# Mutations in a helical minibinder against a fungal RmlC-like cupin

The binder covers a patch of short strands and loops on an RmlC-like cupin from sordariomyceta. This surface combines hydrophobic side chains with exposed backbone, and charged residues lie around its edge. The 65-residue minibinder lays two helices across it.

Target sequence: MHLTFLLTVPTFFLPCIASTANHYLTLTAVTSDASSHAVLECWRFLTPFSSYPTTGISLPLANTSNTTYVVLPPRSAEGLHKPPHPMLFVLLSGLAHVTFPFNDQELWIQGGTEGGLIVANDVEGIGHFTEYPSEEESVALQLPFRDGIVLDHEVVGKGACSRNIQKYESERPGSGGEKQEVLRALSSG

Starting binder sequence: MPKISIEEARIILRRRRERIERQIEDFLARRGDDGPEDLERFLRNIVAQQYQTLAAILERLGEDS

Predicted complex (target, then binder):
Amino acid sequence: MHLTFLLTVPTFFLPCIASTANHYLTLTAVTSDASSHAVLECWRFLTPFSSYPTTGISLPLANTSNTTYVVLPPRSAEGLHKPPHPMLFVLLSGLAHVTFPFNDQELWIQGGTEGGLIVANDVEGIGHFTEYPSEEESVALQLPFRDGIVLDHEVVGKGACSRNIQKYESERPGSGGEKQEVLRALSSG
Amino acid sequence: MPKISIEEARIILRRRRERIERQIEDFLARRGDDGPEDLERFLRNIVAQQYQTLAAILERLGEDS
Repeated sequence: MHLTFLLTVPTFFLPCIASTANHYLTLTAVTSDASSHAVLECWRFLTPFSSYPTTGISLPLANTSNTTYVVLPPRSAEGLHKPPHPMLFVLLSGLAHVTFPFNDQELWIQGGTEGGLIVANDVEGIGHFTEYPSEEESVALQLPFRDGIVLDHEVVGKGACSRNIQKYESERPGSGGEKQEVLRALSSG
Repeated sequence: MPKISIEEARIILRRRRERIERQIEDFLARRGDDGPEDLERFLRNIVAQQYQTLAAILERLGEDS
């Protein structure tokens, strides 16, 4: 007789379940502080990523309205300005460097990378400065949050998230004599 | 929209001068195939940046009453 089996083995499910640790998105935000000054924060959105059908992960990030396609010339910049309402800013190519009138924080936005997406939310106060130091055109999308509603988040750091901190200054090459000579000719009076 | 003081405006303008000087240094330091059209565009953009900054300051400058 027998048998045995008692194989009570229901334990074969163990591995598939252990992998549900939550993953969260962080983005650098340009926002307004209590004095209405533009500052940087690193935001972690409270909605976690979830599985995307058969591979990858996703989260619903924003409902948006009017999208604007923007092209900035090489080595150009904007003076003091602010977003008219909260928005996502997505740099598709090129480079942006954001600086501030009342602090020494810096934000680097590299097109075509994970660091190319930020939140622009400094709708109070006088705004910020943006430089486009790339030798190529910088191309961006501006995607306003619908009704001005920014998704729920927590502040996990002062200043930019780590992927936006990289300094760009080390790219200065030696000077080209022709540009210096032209500038002198224009300035001599 | 919040007003700014004259002292705050001075801070903005000083920081702006430093950034403009850096932009000029970077333009001059770049090895380049820049032609006269690139130089003109750069200089016009310097002027536009400064005008935009001054306009923003003037819009908010004043004593609050």

All structures and binding outcomes here are predictions, with no affinity measurements behind them. Each mutant is built from and compared with the parent sequence, meaning the best design so far. Mutated residues always belong to the binder.

## E25A + P36G

Glu25 in helix 1 grazes target Arg172, while Pro36 in helix 2 has no lasting target contact. The pair is predicted to weaken binding greatly. Neither new residue engages the target, so contacts explain little; glycine may loosen the start of helix 2.

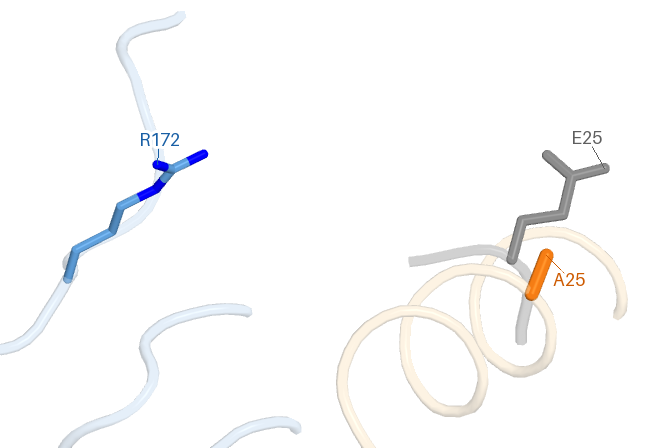
E25A near target Arg172, with the old side chain gray, the new one orange and target residues blue. Dashes in these pictures mark polar contacts in a single prediction; the description keeps to bonds found in a majority of the models.

## R15K + R19I

In helix 1, Arg15 forms a salt bridge with target Asp104 and hydrogen bonds to the backbone of Pro101 and Asn103. Arg19 bonds to target His97 and pairs with Glu131. This mutant is predicted to bind more tightly and becomes the parent sequence.

Lys15 keeps the salt bridge and bonds to the target backbone at Phe100 and Asn103, while Ile19 rests against target Phe129. Binder Glu8 and Ile11 also gain contacts with target His37 and Phe102, respectively. A hydrophobic neighbor plausibly suits the Phe129 ring, though either mutation could account for the gain.

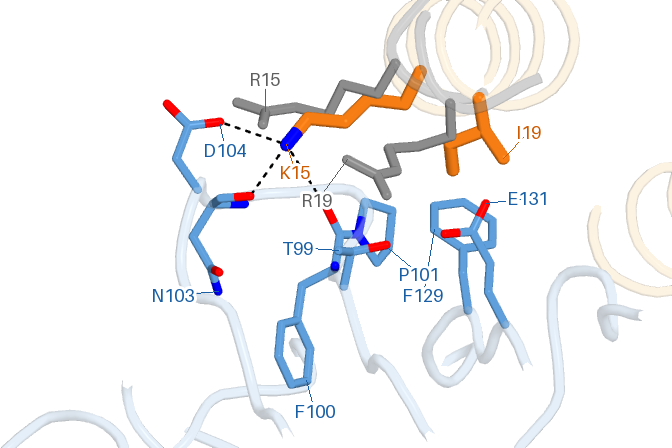
R15K and R19I beside target Phe100, Asn103, Asp104, Phe129 and Glu131.

## P2V + R60H

Pro2, in the N-terminal loop, touches target Ser36. Arg60 in helix 2 bonds to the backbone of target Glu124 and lies against Gly125 and Ile126, close to positively charged Lys82. The change is predicted to strengthen binding, and both mutations are carried forward.

Val2 touches target Glu124 as well as Ser36, and His60 stays against Ile126. The added contact may help, as may relief of the repulsion from target Lys82.

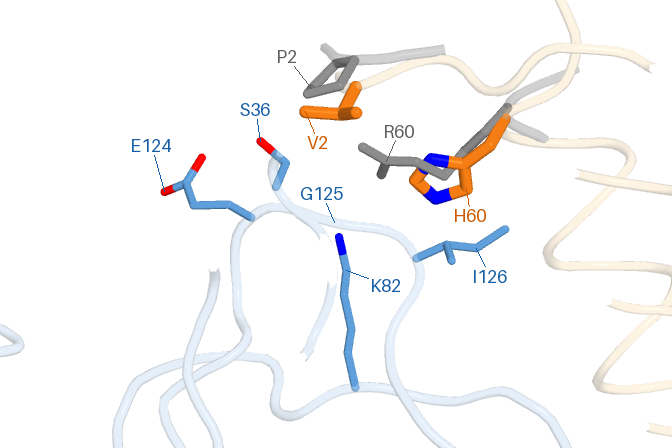
P2V and R60H near target Ser36, Lys82, Glu124 and Ile126, with the old binder overlaid on the new pose.

## I24L + E25A + R31Y + L43V

Ile24 and Glu25 in helix 1, Arg31 in the connecting loop and Leu43 in helix 2 have no regular target partners. By the model, this mutant is less likely to bind. The replacements find no partners either, so the cause may be altered packing within the binder.

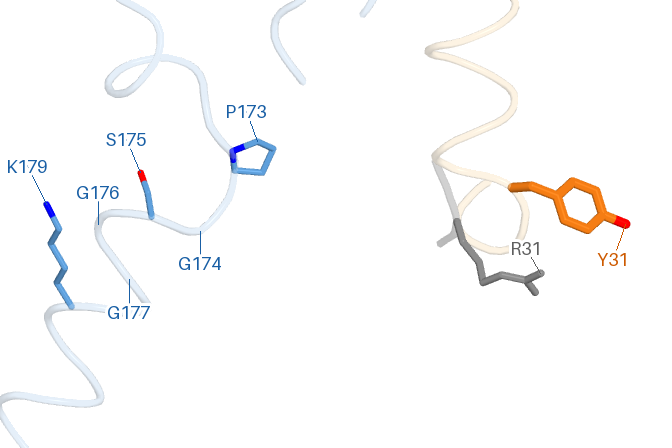
R31Y near target Pro173 through Gly177 and Lys179.

## V2A + I19F + E25D + R31L

Val2 touches target Ser36 and Glu124, and Ile19 meets target Phe129; Glu25 and Arg31 make no lasting contact. The mutant is predicted to bind far more weakly, and its position on the target is uncertain. Phenylalanine may crowd the interface and aspartate may destabilize helix 1, but neither effect is isolated.

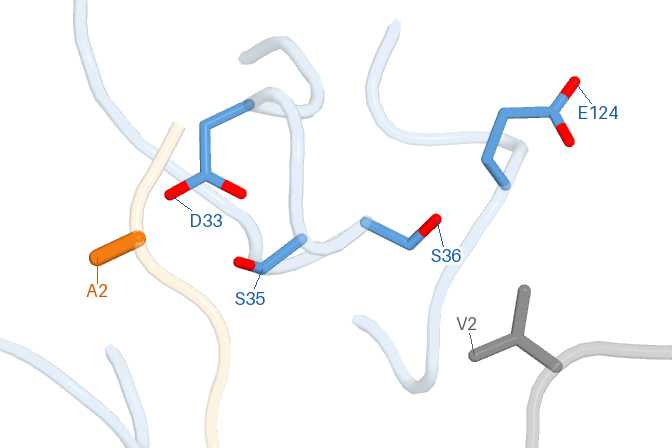
V2A near target Ser36 and Glu124, with the mutant overlaid on the earlier pose.

## E8L + R31A + N45I + A56W

Glu8 in helix 1 bonds to target His37 and touches Phe102, while Arg31 has no partner. In helix 2, Asn45 bonds to the backbone of target Ala77, and Ala56 sits against target Leu80 and Ile126. These mutations are predicted to weaken binding sharply, and no reliable complex emerges. Leucine and isoleucine cannot make the former side-chain hydrogen bonds, and tryptophan may be too large for alanine's space.

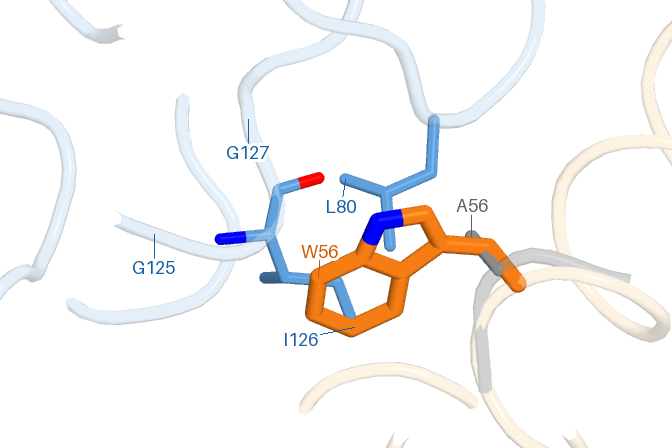
A56W near target Leu80 and Ile126, with the mutant overlaid on the earlier pose.

## R16D + F27Y

In helix 1, Arg16 leans on target Phe129, and Phe27 makes no lasting contact. Predicted binding is about unchanged. Asp16 still meets Phe129, and Tyr27 brushes target Arg75. The tolerated charge reversal suggests that position 16 does not need a positive charge. The parent sequence stays.

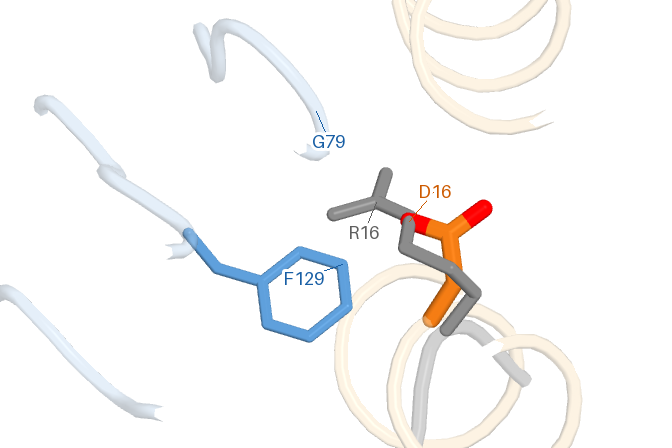
R16D near target Gly79 and Phe129, with the old binder overlaid on the new pose.

## L28E + R31L

Neither Leu28, late in helix 1, nor Arg31 holds a target contact in the parent sequence. The mutant is predicted to bind more weakly. The new residues also lack partners, while binder Ile12 loses target Ile126 and binder Asp34 loses target Arg75. Any effect is probably indirect.

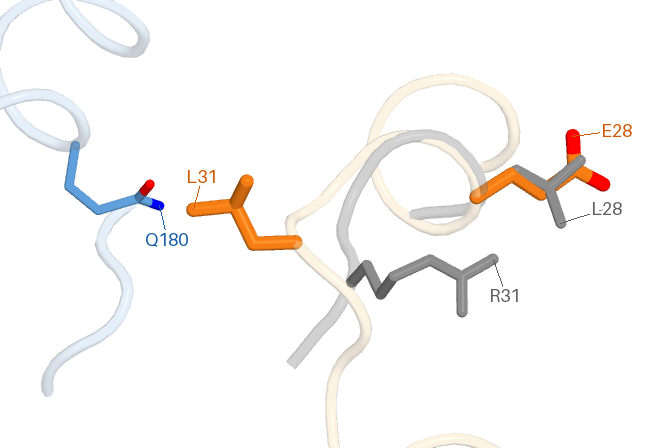
L28E and R31L near target Gln180, with the old binder overlaid on the new pose.

## R31E + Q49L

Gln49 in helix 2 lies along target Ala77 and Glu78, while Arg31 is unengaged. By the model, this mutant is much less likely to bind.

Leu49 keeps both neighbors, and Glu31 reaches target Pro173. Among other losses, binder Asn45 no longer bonds to the Ala77 backbone. Leucine may suit this polar strand poorly, although the loop's charge reversal could also contribute.

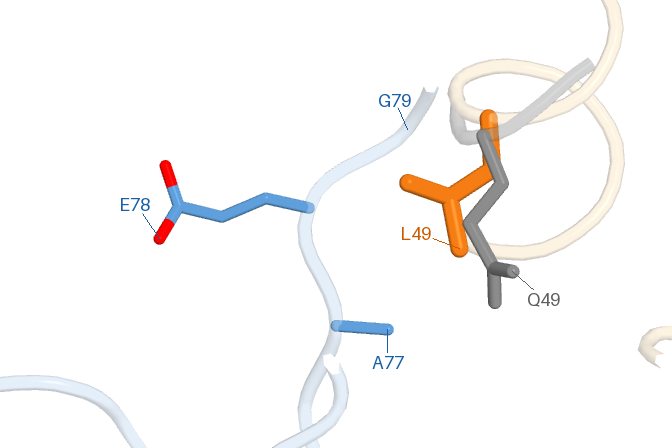
Q49L beside target Ala77, Glu78 and Gly79.

## D33R + D34T

In the connecting loop, Asp33 has no target partner and Asp34 forms a salt bridge with target Arg75. The mutant is predicted to bind about as well as the parent sequence and is not kept. Neither replacement holds a contact, which suggests that the bridge is dispensable.

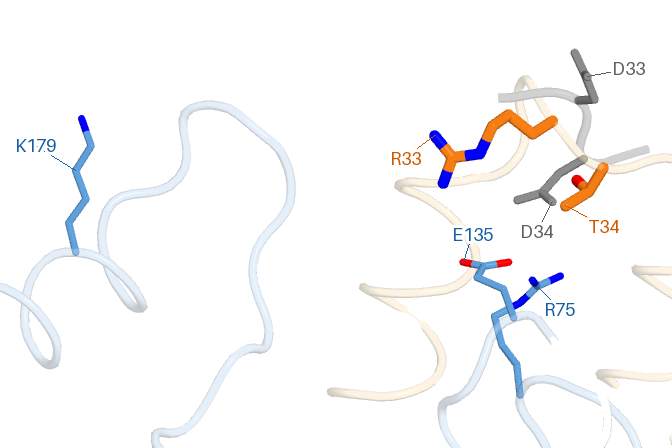
D33R and D34T near target Arg75, Glu135 and Lys179.

## R30F + Q52M

Arg30, at the end of helix 1, pairs with target Glu135 despite lying beside positive Arg75. Gln52 in helix 2 bonds to the backbone of target Gly79. Together the mutations are predicted to weaken binding.

Phe30 lies against Arg75 and Glu135, while Met52 only skims target Gly79, Leu80 and His81. Nonpolar contact apparently fails to repay the lost salt bridge and hydrogen bond.

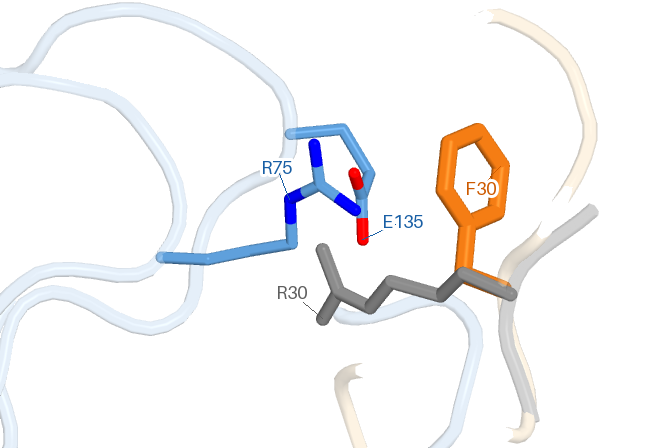
R30F beside target Arg75 and Glu135, with the old binder overlaid on the new pose.

## R10E + I12A + R16Q + R31L

In helix 1, Ile12 touches target Leu80, Phe102 and Ile126, and Arg16 touches target Phe129. Arg10 and Arg31 have no regular partners. This mutant is more likely to bind, by the model, and becomes the parent sequence.

Ala12 makes only light contact, Gln16 stays on Phe129, and Glu10 and Leu31 are unengaged. Binder His60 gains hydrogen bonds to target Lys82 and the Gly125 backbone, and binder Ile19 reaches target Glu131. A smaller residue at 12 may let the helices settle differently, but no single mutation can be credited. R31L also appears in two unfavorable mutants, so it is not harmful in every setting.

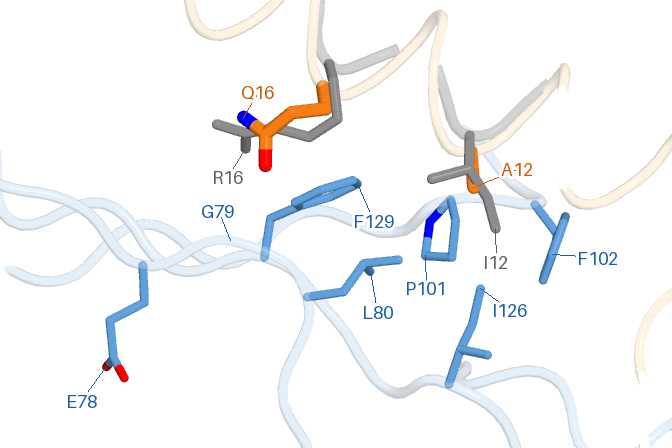
I12A and R16Q among target Leu80, Pro101, Phe102, Ile126 and Phe129.

## L54K + D64G

Leu54 in helix 2 and Asp64 in the tail make no lasting target contact. The pair is predicted to weaken binding greatly. Their replacements make none either, leaving the result unexplained by contacts. Lysine may disturb hydrophobic packing between the helices.

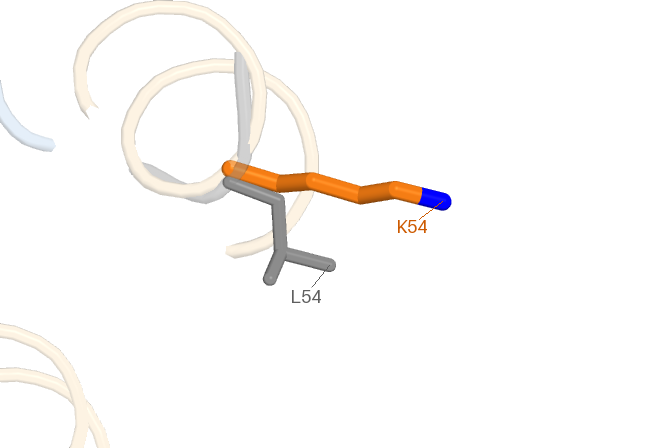
L54K, with no target residue near enough to draw.

## D34P + Q49E

Asp34 pairs with target Arg75, and Gln49 touches target Ala77 and Glu78. Predicted binding stays roughly level, and the parent sequence is retained. Pro34 gives up the salt bridge, again suggesting that it matters little. Glu49 keeps the Ala77 contact, consistent with a polar side chain being acceptable here.

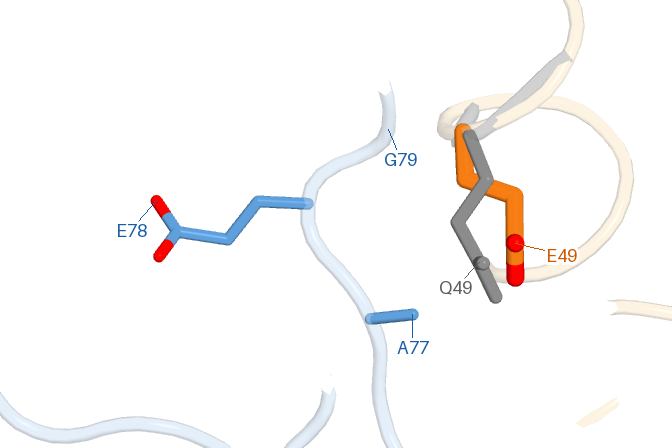
Q49E beside target Ala77, Glu78 and Gly79, with the old binder overlaid on the new pose.

## E8D + K15R + R22K + A56G

Glu8 bonds to target His37, and Lys15 engages the target loop from Phe100 to Asp104. Arg22 in helix 1 pairs with target Glu131, and Ala56 lightly touches target Leu80 and Ile126. The mutant is predicted to bind much more weakly and cannot be placed reliably.

Although every charge is preserved, the altered side-chain reach may spoil polar contacts, and glycine may destabilize helix 2.

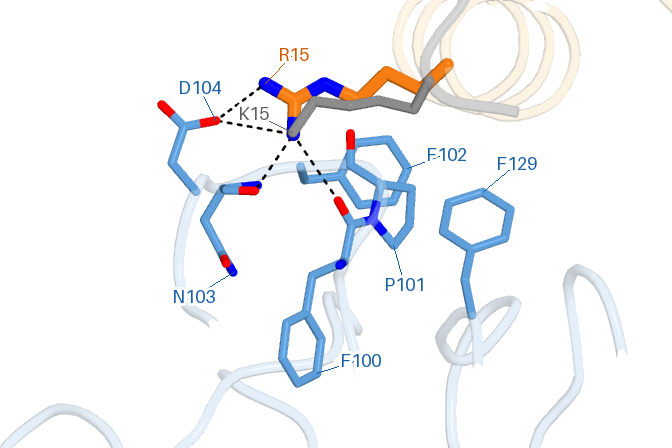
K15R beside target Phe100 through Asp104 and Phe129.

## G35S + Y51D

Gly35 in the connecting loop and Tyr51 in helix 2 have no regular target partners. The mutations leave predicted binding essentially the same and are not kept. Ser35 and Asp51 are also unengaged, which may explain the tolerance.

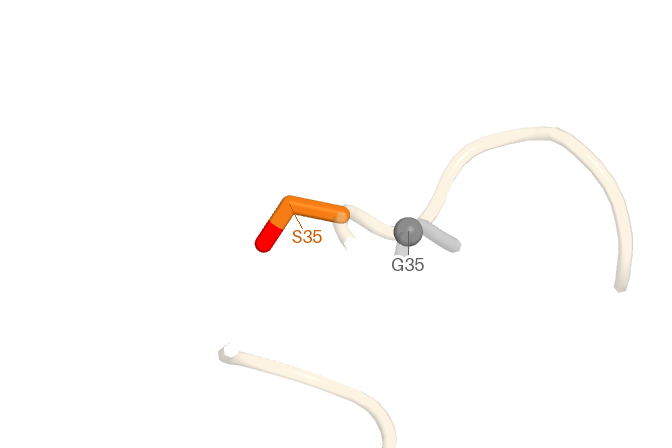
G35S, with no target residue near enough to draw.

## R15K + R19I + P2V + R60H + R10E + I12A + R16Q + R31L

The best design overall carries these eight mutations. It is predicted to bind far more tightly than the starting binder, with a confidently modelled interface.

Final binder sequence: MVKISIEEAEIALRKQREIIERQIEDFLARLGDDGPEDLERFLRNIVAQQYQTLAAILEHLGEDS

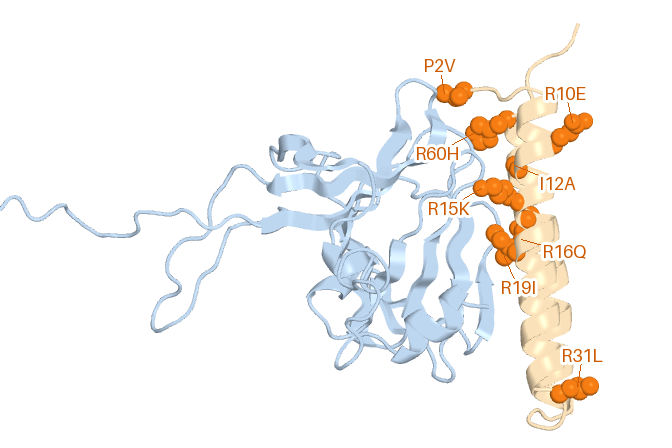
The whole final complex, with the target pale blue, the binder pale orange and side chains that differ from the start as orange spheres.

## What this target wants from a binder

On helix 1, the predictions favor lysine at 15 for target Asp104 and the neighboring backbone, together with isoleucine at 19 against target Phe129. Binder Glu8, Arg22 and Arg30 supply polar partners for target His37, Glu131 and Glu135, respectively, while binder Ile11 covers target Phe102. Position 12 can be small, and 16 need not be positive.

On helix 2, they favor polar side chains at 45, 49, 52 and 53 along target Ser76 to Leu80, where exposed backbone offers hydrogen bonds. Alanine is favored at 56, and histidine at 60 near target Lys82, the latter alongside valine at 2. The salt bridge from binder position 34 appears optional.

The predictions argue against replacing polar interface residues with hydrophobic ones, adding aromatic bulk at 19 or 56, putting glycine in the helices, or placing a charge at 54. Positions away from the interface also deserve care. Each of these preferences is inferred from mutations made in combination.